Mutating a helical minibinder against holo-[acyl-carrier-protein] synthase

The target was bacterial holo-[acyl-carrier-protein] synthase: MEVFGIGIDIVEIGRIEETLERHGERFLEKILTEAERAYCLSHKRPAVHVAARFAAKEAISKAFGTGIGKDLGWLDVEVIRHETGAPLVRLYGAGAVFARSVGIAEVKISISHARDYAVAHAMAMIR

The starting binder had 69 residues: STIEELEEELEELLEELKADGDIASAFQTIFNHFKENEDGFSDEAKAQFFKTMIKLALKMLKKMAEEAQ

This is the structural model for those sequences.
């Protein structure tokens, strides 16, 4: 299996907190699926988990070489949990179409956070 | 080799990041995950990973130095 591209992103958790204070759940609706919102909001400090998903989606967009936009939107990407707890990626809509068109068969991610930052790494894999 | 030189440079930067502890742990987790999956990568993909990590580590070291002033 070959690597089509990689991306890495770092997000300040405090910036996510400020945006949530300013814009409320409307911000979350623009960047997270319903399942992702439910997951993040179930935690005492949702911004940590929101920042992680924001960073992951930015990293995936860099790995695709598209950025977030017409070919890969925020809601085209869903971060889910494997039964082991590992993060997995599902693609939908334009993002899934783009991935198929360039031969991307799998997206692997790694997510970690510090007190003030979330970091994500993404690898777009060709079969 | 160039890949070994990039990896060594990244490891040195991760050590410097430990001065602020918390972010170094996050970067180390990303680095370890890459190493666990390394066998599938071309030399070009490995170089891209190390160069990108180095760039981000330097950016974080710069931010930490500015905040300490």
């Amino acid at each position: 299996m070959e690597v089509f591209g990689i991306g890495i992103d770092i997000v300040e958790i405090g910036r996510i907190e400020e945006t949530l204070e300013r814009h409320g759940e409307r911000f979350l609706e623009k960047i997270l699926t319903e399942a992702e919102r439910a997951y993040c909001l179930s935690h005492k400090r949702p911004a940590v988990h929101v920042a992680a998903r924001f960073a992951a989606k930015e990293a995936i967009s860099k790995a695709f070489g598209t950025g977030i936009g017409k070919d890969l939107g925020w809601l085209d990407v869903e971060v889910i949990r494997h039964e082991t707890g590992a993060p997995l990626v599902r693609l939908y809509g334009a993002g899934a179409v783009f991935a198929r068109s360039v031969g991307i068969a799998e997206v692997k991610i790694s997510i970690s956070h510090a007190r003030d930052y979330a970091v994500a790494h993404a690898m777009a894999m060709i079969r | 080799s160039t890949i070994e030189e990039l990896e060594e440079e990244l490891e040195e930067l991760l050590e410097e990041l430990k001065a602020d502890g918390d972010i170094a742990s996050a970067f180390q987790t990303i680095f370890n995950h890459f190493k666990e999956n390394e066998d599938g990568f071309s030399d070009e993909a490995k170089a891209q990973f190390f160069k990108t990590m180095i760039k981000l580590a330097l950016k974080m070291l710069k931010k930490m130095a500015e905040e300490a002033q």

The site lay mostly on the target's β-strands. One stretch presented the nonpolar Val3, Ile6, Ile8 and Ile10, while another, from Lys108 to Met125, mixed polar and nonpolar side chains. The binder covered this surface with helices 2 and 3 and the loop between them. All structures and effects on binding were computed, not measured. Each design was compared with the best so far, called the reference.

The first design introduced F27E and K63R. Binder Phe27 had packed against target Ile10, and Lys63 had formed a salt bridge with target Glu12. Predicted binding was looser, so the starting binder remained the reference. No reliable pose emerged to show new contacts. Placing a charge beside an isoleucine may have been costly, but the two mutations were not separated.

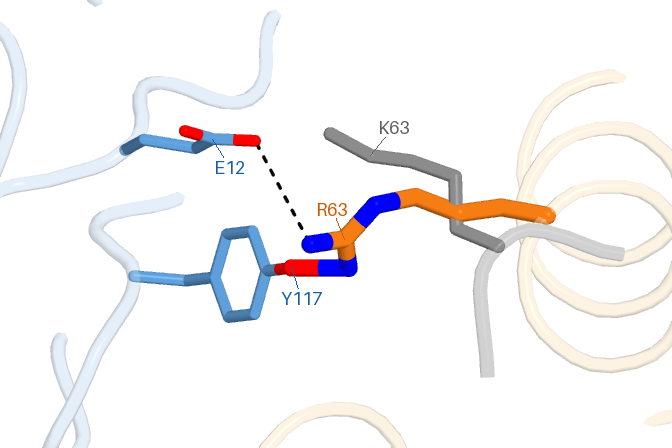
K63R is shown with target Glu12 and Tyr117, with the old side chain gray, the new one orange and target residues blue. The close-ups each come from a single predicted structure, whose polar contacts are dashed; a bond that most other predictions lack is treated as absent in the text.

The second design combined T29D and A45L. Thr29, in binder helix 2, had rested on target Ser112, and Ala45, in helix 3, on target Val3. Carrying both, the binder formed a far stronger predicted interaction and became the reference. Asp29 added a hydrogen bond to the serine, Leu45 stayed against the valine, and binder His33 gained a hydrogen bond to target His121. A carboxylate suits a hydroxyl partner and leucine offers more nonpolar surface than alanine, so either could have helped.

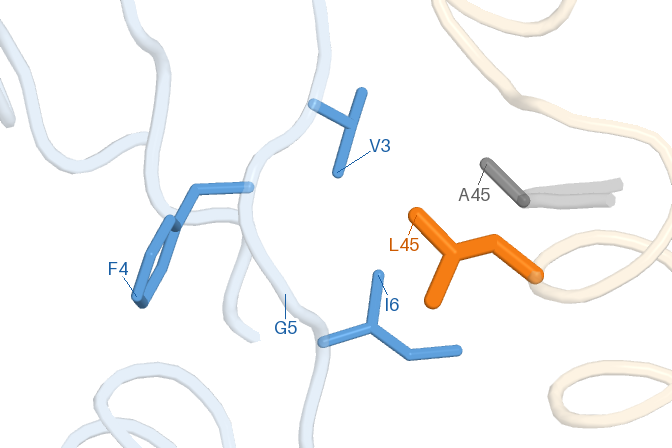
A45L is shown with target Val3, Phe4, Gly5 and Ile6.

The third design made A26M and G40Y in helix 2. Binder Ala26 had touched target Ser112, while Gly40 had shared a backbone hydrogen bond with target Val3. After these mutations, the binder was predicted to bind tighter, and it became the reference. Met26 spread across target Ile10, Ser112 to Ala114, and Tyr117 to Val119. Tyr40 kept the backbone bond and reached target Met1 and Met125. Both probably covered surface that the small residues had left open.

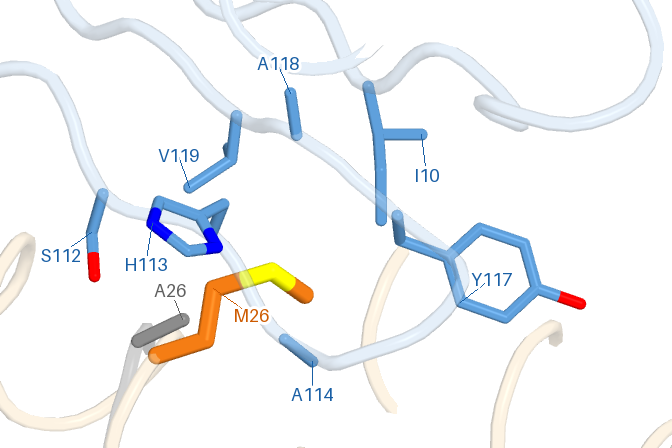
A26M is shown with target Ile10, Ser112 to Ala114, and Tyr117 to Val119.

Next came E11L and Y40L. Glu11, in binder helix 1, had no lasting target contact, whereas Tyr40 lay against target Met1 and Met125. With this pair, the modelled grip was about the same, and neither was kept. Leu11 made no lasting contact either. Leu40 lost target Met1 but retained Met125 and the backbone bond, suggesting that the ring was dispensable.

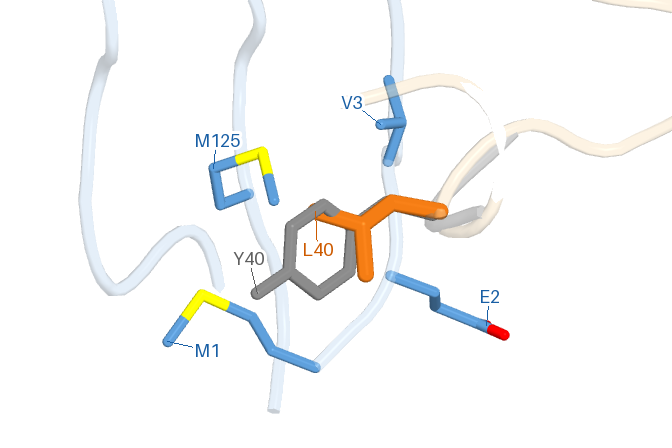
Y40L is shown with target Met1, Glu2, Val3 and Met125.

The fifth design paired F27P with F41L. Binder Phe27 had touched target Ile10, and Phe41, in the loop, target Val3, Ile6 and Met123. Predicted binding was far looser than for the reference. Pro27 made no stable target contact, and Leu41 reached only the valine. Proline lacks the amide hydrogen that a helix needs and may have distorted helix 2, although reduced loop packing could also have contributed.

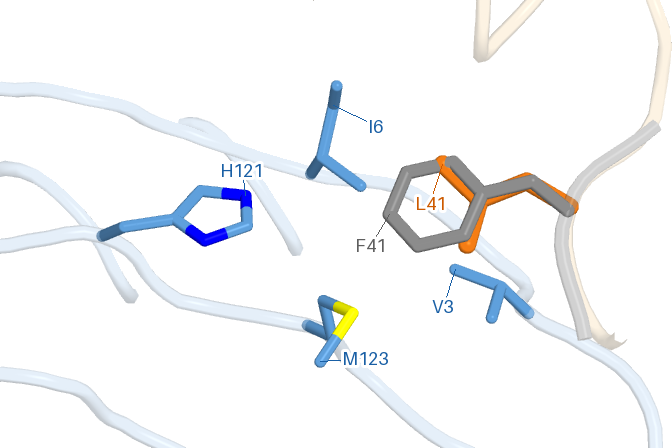
F41L is shown with target Val3, Ile6, His121 and Met123.

In the sixth design, H33L replaced a binder histidine that touched target Ile109 and Ser110 and bonded to His121, while Y40I replaced the tyrosine beside target Met1 and Met125. Carrying these, the binder formed a far weaker predicted interaction. Leu33 touched only the serine. Ile40 met target Val3 and Met125 but lost the backbone hydrogen bond, perhaps because a β-branched side chain restricts the backbone. Either lost bond might have mattered.

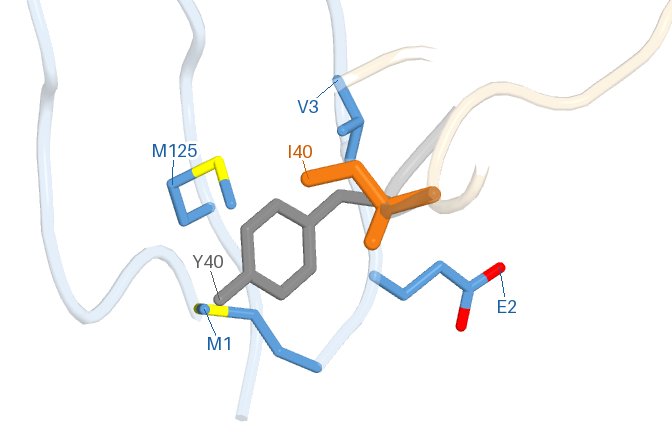
Y40I is shown with target Met1, Glu2, Val3 and Met125.

The seventh design contained D22E and Y40K. Binder Asp22 had touched target Ala114 and bonded to the backbone of Arg115, and Tyr40 had covered target Met1 and Met125. After the exchange, the binder was expected to bind as before. Glu22 reproduced the aspartate's contacts, and Lys40 kept the backbone bond to target Val3. These preserved bonds may explain why bringing a like charge near target Lys108 was tolerated.

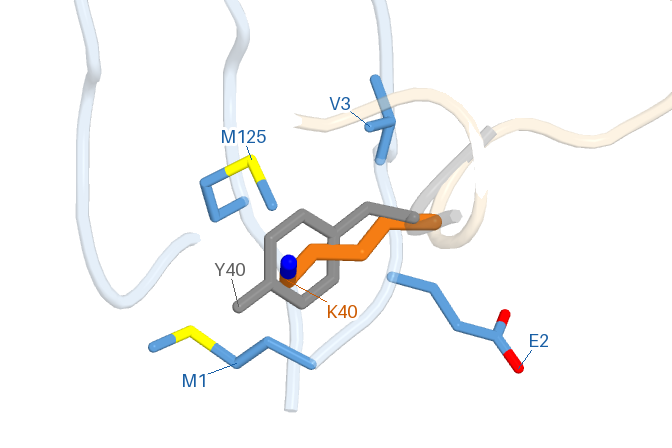
Y40K is shown with target Met1, Glu2, Val3 and Met125.

I30T and H33F followed, both in helix 2. Binder Ile30 had contacted target Ser110, Val119 and His121, the last also being the hydrogen-bond partner of binder His33. With these mutations, the computed grip was about the same. Thr30 touched only target His121, while Phe33 lay across target Lys108 to Ser110, His121 and Met123. Broader aromatic packing may have offset the lost bond and contacts.

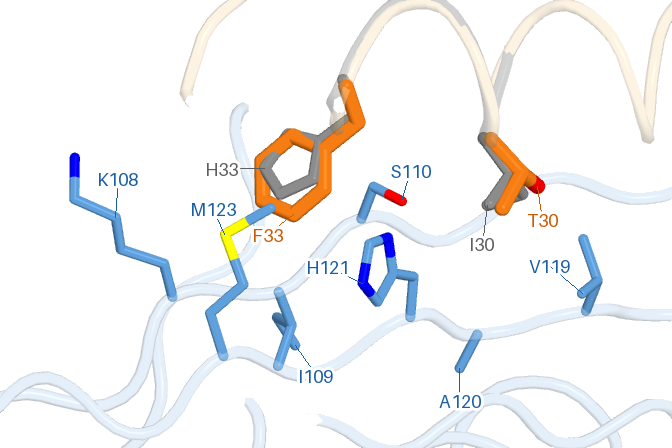
H33F and I30T are shown with target Lys108 to Ser110, Val119 to His121, and Met123.

The ninth design made D29E and L45F. Binder Asp29 had bonded to target Ser112, and Leu45 had touched target Val3. Predicted binding was on par with the reference. Glu29 preserved the hydrogen bond, so either acid apparently could reach the serine. Phe45 extended onto target Phe4 and Gly5, but the added contacts brought no net gain.

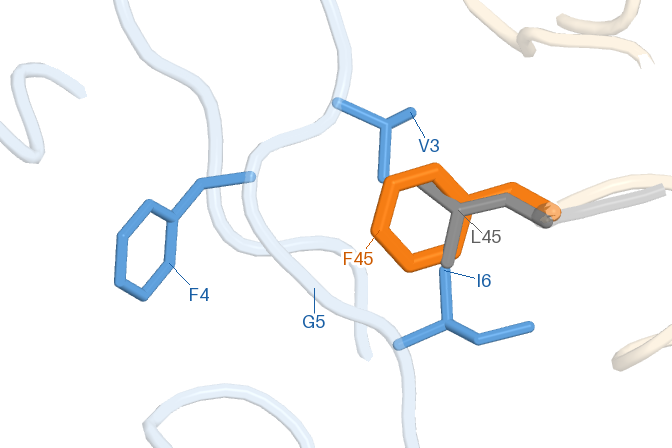
L45F is shown with target Val3, Phe4, Gly5 and Ile6.

The tenth design combined M26V and L45V. Binder Met26 had spanned the patch from target Ile10 to Ser112 and Tyr117, and Leu45 had rested on target Val3. Carrying the two valines, the binder formed a far weaker predicted interaction. Val26 no longer reached target Ile10, Tyr117 or Ala118. Val45 still touched target Val3, but binder Tyr40 lost its backbone bond there. Valine's short reach and modest helix propensity could have hurt at either position.

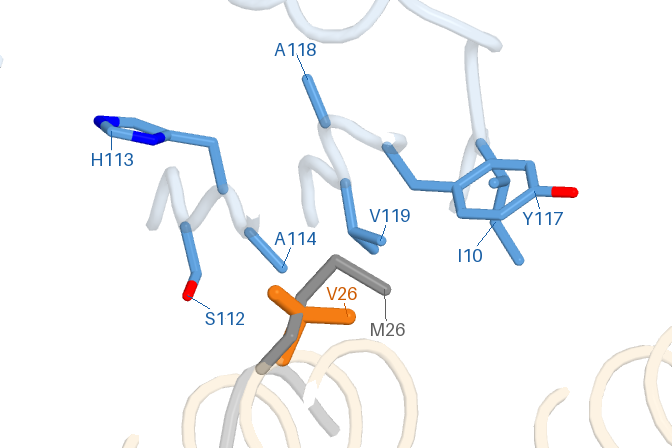
M26V is shown with target Ile10, Ser112 to Ala114, and Tyr117 to Val119.

F27Y and Y40N changed the binder ring on target Ile10 and the one on target Met1 and Met125. After these mutations, the binder was predicted to bind much as before. Tyr27 maintained the isoleucine contact, presumably because it retained a ring. Asn40 kept target Met125 and the backbone bond, again suggesting that the main chain mattered most there.

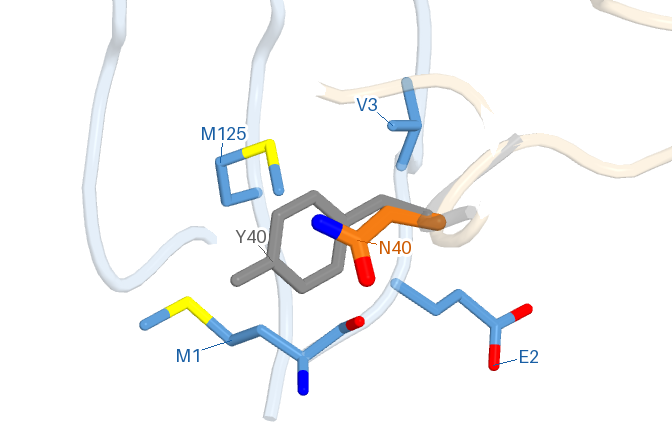
Y40N is shown with target Met1, Glu2, Val3 and Met125.

The twelfth design joined H33F and F41L. Binder His33 had bonded to target His121, and Phe41 had touched target Val3, Ile6 and Met123. With both changes, the modelled grip was about the same. Phe33 again packed broadly, and Leu41 gave up only the isoleucine. This pointed toward proline as the larger problem in the fifth design, although Phe33 might have compensated for Leu41 here.

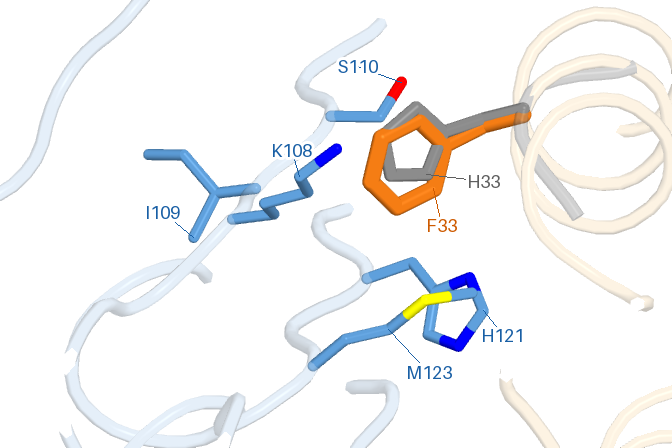
H33F is shown with target Lys108 to Ser110, His121 and Met123.

The thirteenth design introduced H33S and K63Y. Binder His33 had engaged target Ile109, Ser110 and His121, while Lys63 only grazed target Glu12 and Tyr117 in the reference. Predicted binding was comparable. Ser33 scarcely reached the target, but Tyr63 bonded to target Asp116 and leaned on Tyr117. A gain at one position may have balanced a loss at the other.

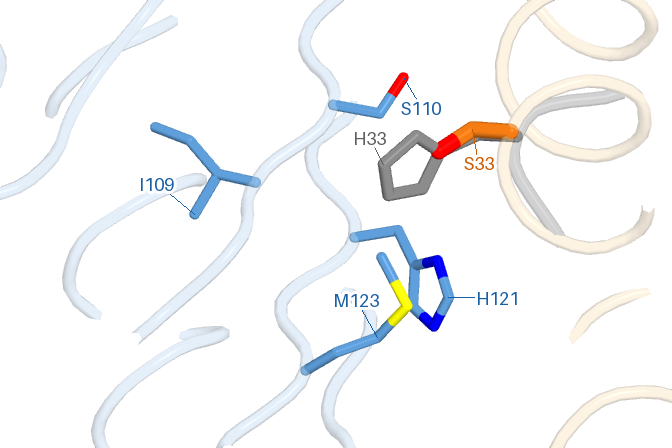
H33S is shown with target Ile109, Ser110, His121 and Met123.

M26R and Y40F came next. Binder Met26 had reached target Ile10, Tyr117 and Ala118 among its partners, and Tyr40 had touched target Met1 and Met125. Carrying this pair, the binder formed a weaker predicted interaction. Arg26 bonded to target Ser112 but lost Ile10, Tyr117 and Ala118, while Phe40 kept target Met125 and the backbone bond. Since similar contacts at position 40 had been tolerated, a charged group in the methionine's partly nonpolar patch was the likelier cause.

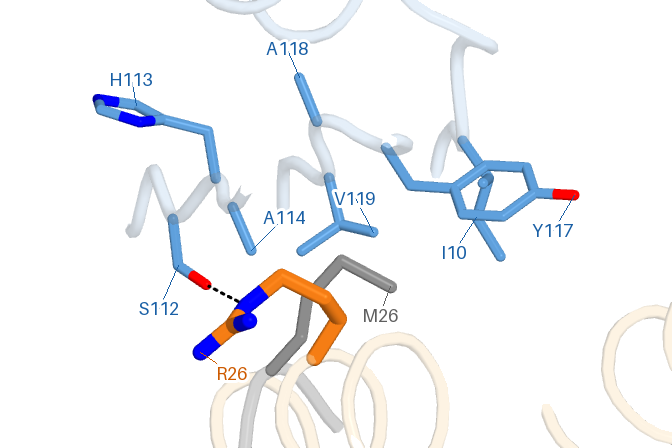
M26R is shown with target Ile10, Ser112 to Ala114, and Tyr117 to Val119.

The fifteenth design paired H33F with L58K. Binder His33 had bonded to target His121, and Leu58, in helix 3, had no persistent target contact. After both mutations, the binder was expected to bind as before. Lys58 stayed off the interface and Phe33 repeated its broad packing, further suggesting that the ring could stand in for the hydrogen bond.

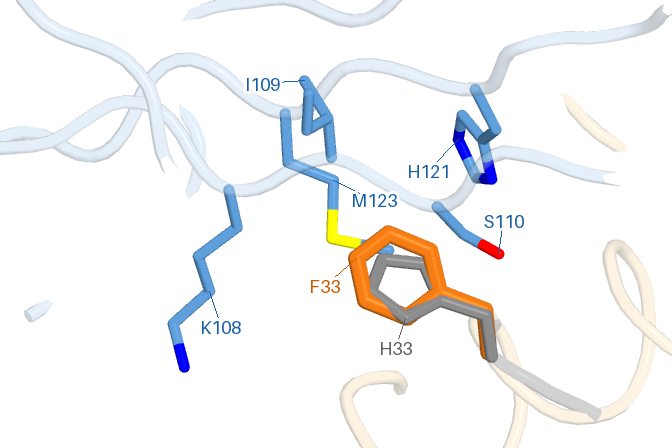
H33F is shown with target Lys108 to Ser110, His121 and Met123.

Q48H and F49D altered helix 3, where binder Gln48 had touched target Ile6, and Phe49 target Ile6, Ile8 and His121. With these mutations, the computed grip was about the same. Both new residues touched target Ile6. Asp49 lost target Ile8 but gained a hydrogen bond to His121, which may have repaid the loss of nonpolar packing.

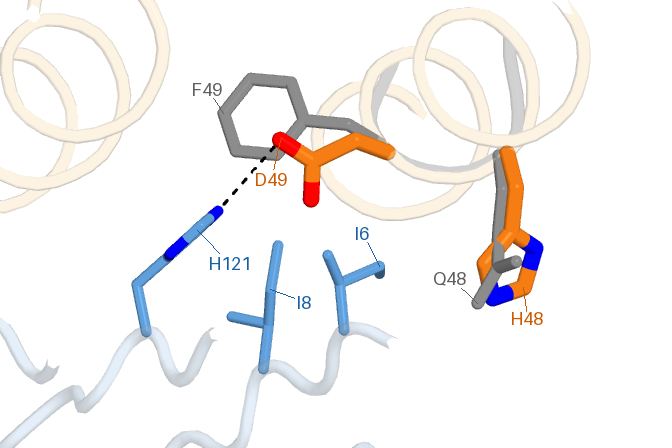
F49D and Q48H are shown with target Ile6, Ile8 and His121.

The seventeenth design made F49L and L56E. Binder Phe49 had contacted target Ile6, Ile8 and His121, and Leu56 target Ile8. Predicted binding was looser than for the reference. Leu49 kept the phenylalanine's partners, whereas Glu56 shifted to target Ile10, and binder Met26 lost target Ser112 and Ala118. A carboxylate against nonpolar surface with no bonding partner was a plausible cause, though its effect was not isolated.

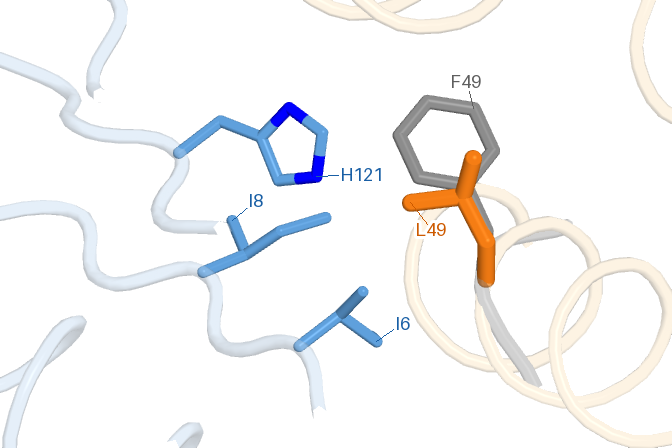
F49L is shown with target Ile6, Ile8 and His121.

The best binder overall was the third design, which carried A26M, T29D, G40Y and A45L and had a confidently modelled interface. It was predicted to bind far more tightly than the start: STIEELEEELEELLEELKADGDIASMFQDIFNHFKENEDYFSDELKAQFFKTMIKLALKMLKKMAEEAQ

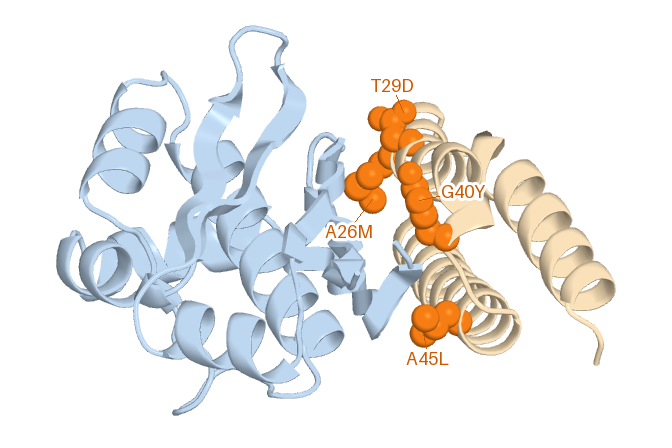
The final complex is shown with the target pale blue, the binder pale orange and the side chains that differ from the start as orange spheres.

Because mutations came in pairs, preferences at single positions remained inferences. In binder helix 2, the predictions favored a long, flexible, nonpolar side chain at 26, an aromatic ring at 27, acids at 22 and 29 bonding to the target's Arg115 backbone and Ser112, and histidine or phenylalanine at 33 against target His121. Binder position 40 accepted varied side chains provided its backbone still bonded to target Val3. Leucine or phenylalanine suited 41 and 45, while the binder's Phe49, Met53 and Leu56 covered target Ile8. The predictions argued against proline within helix 2, valine or arginine at 26, β-branched residues at 40 and possibly 45, and unpartnered acids facing the target's isoleucines.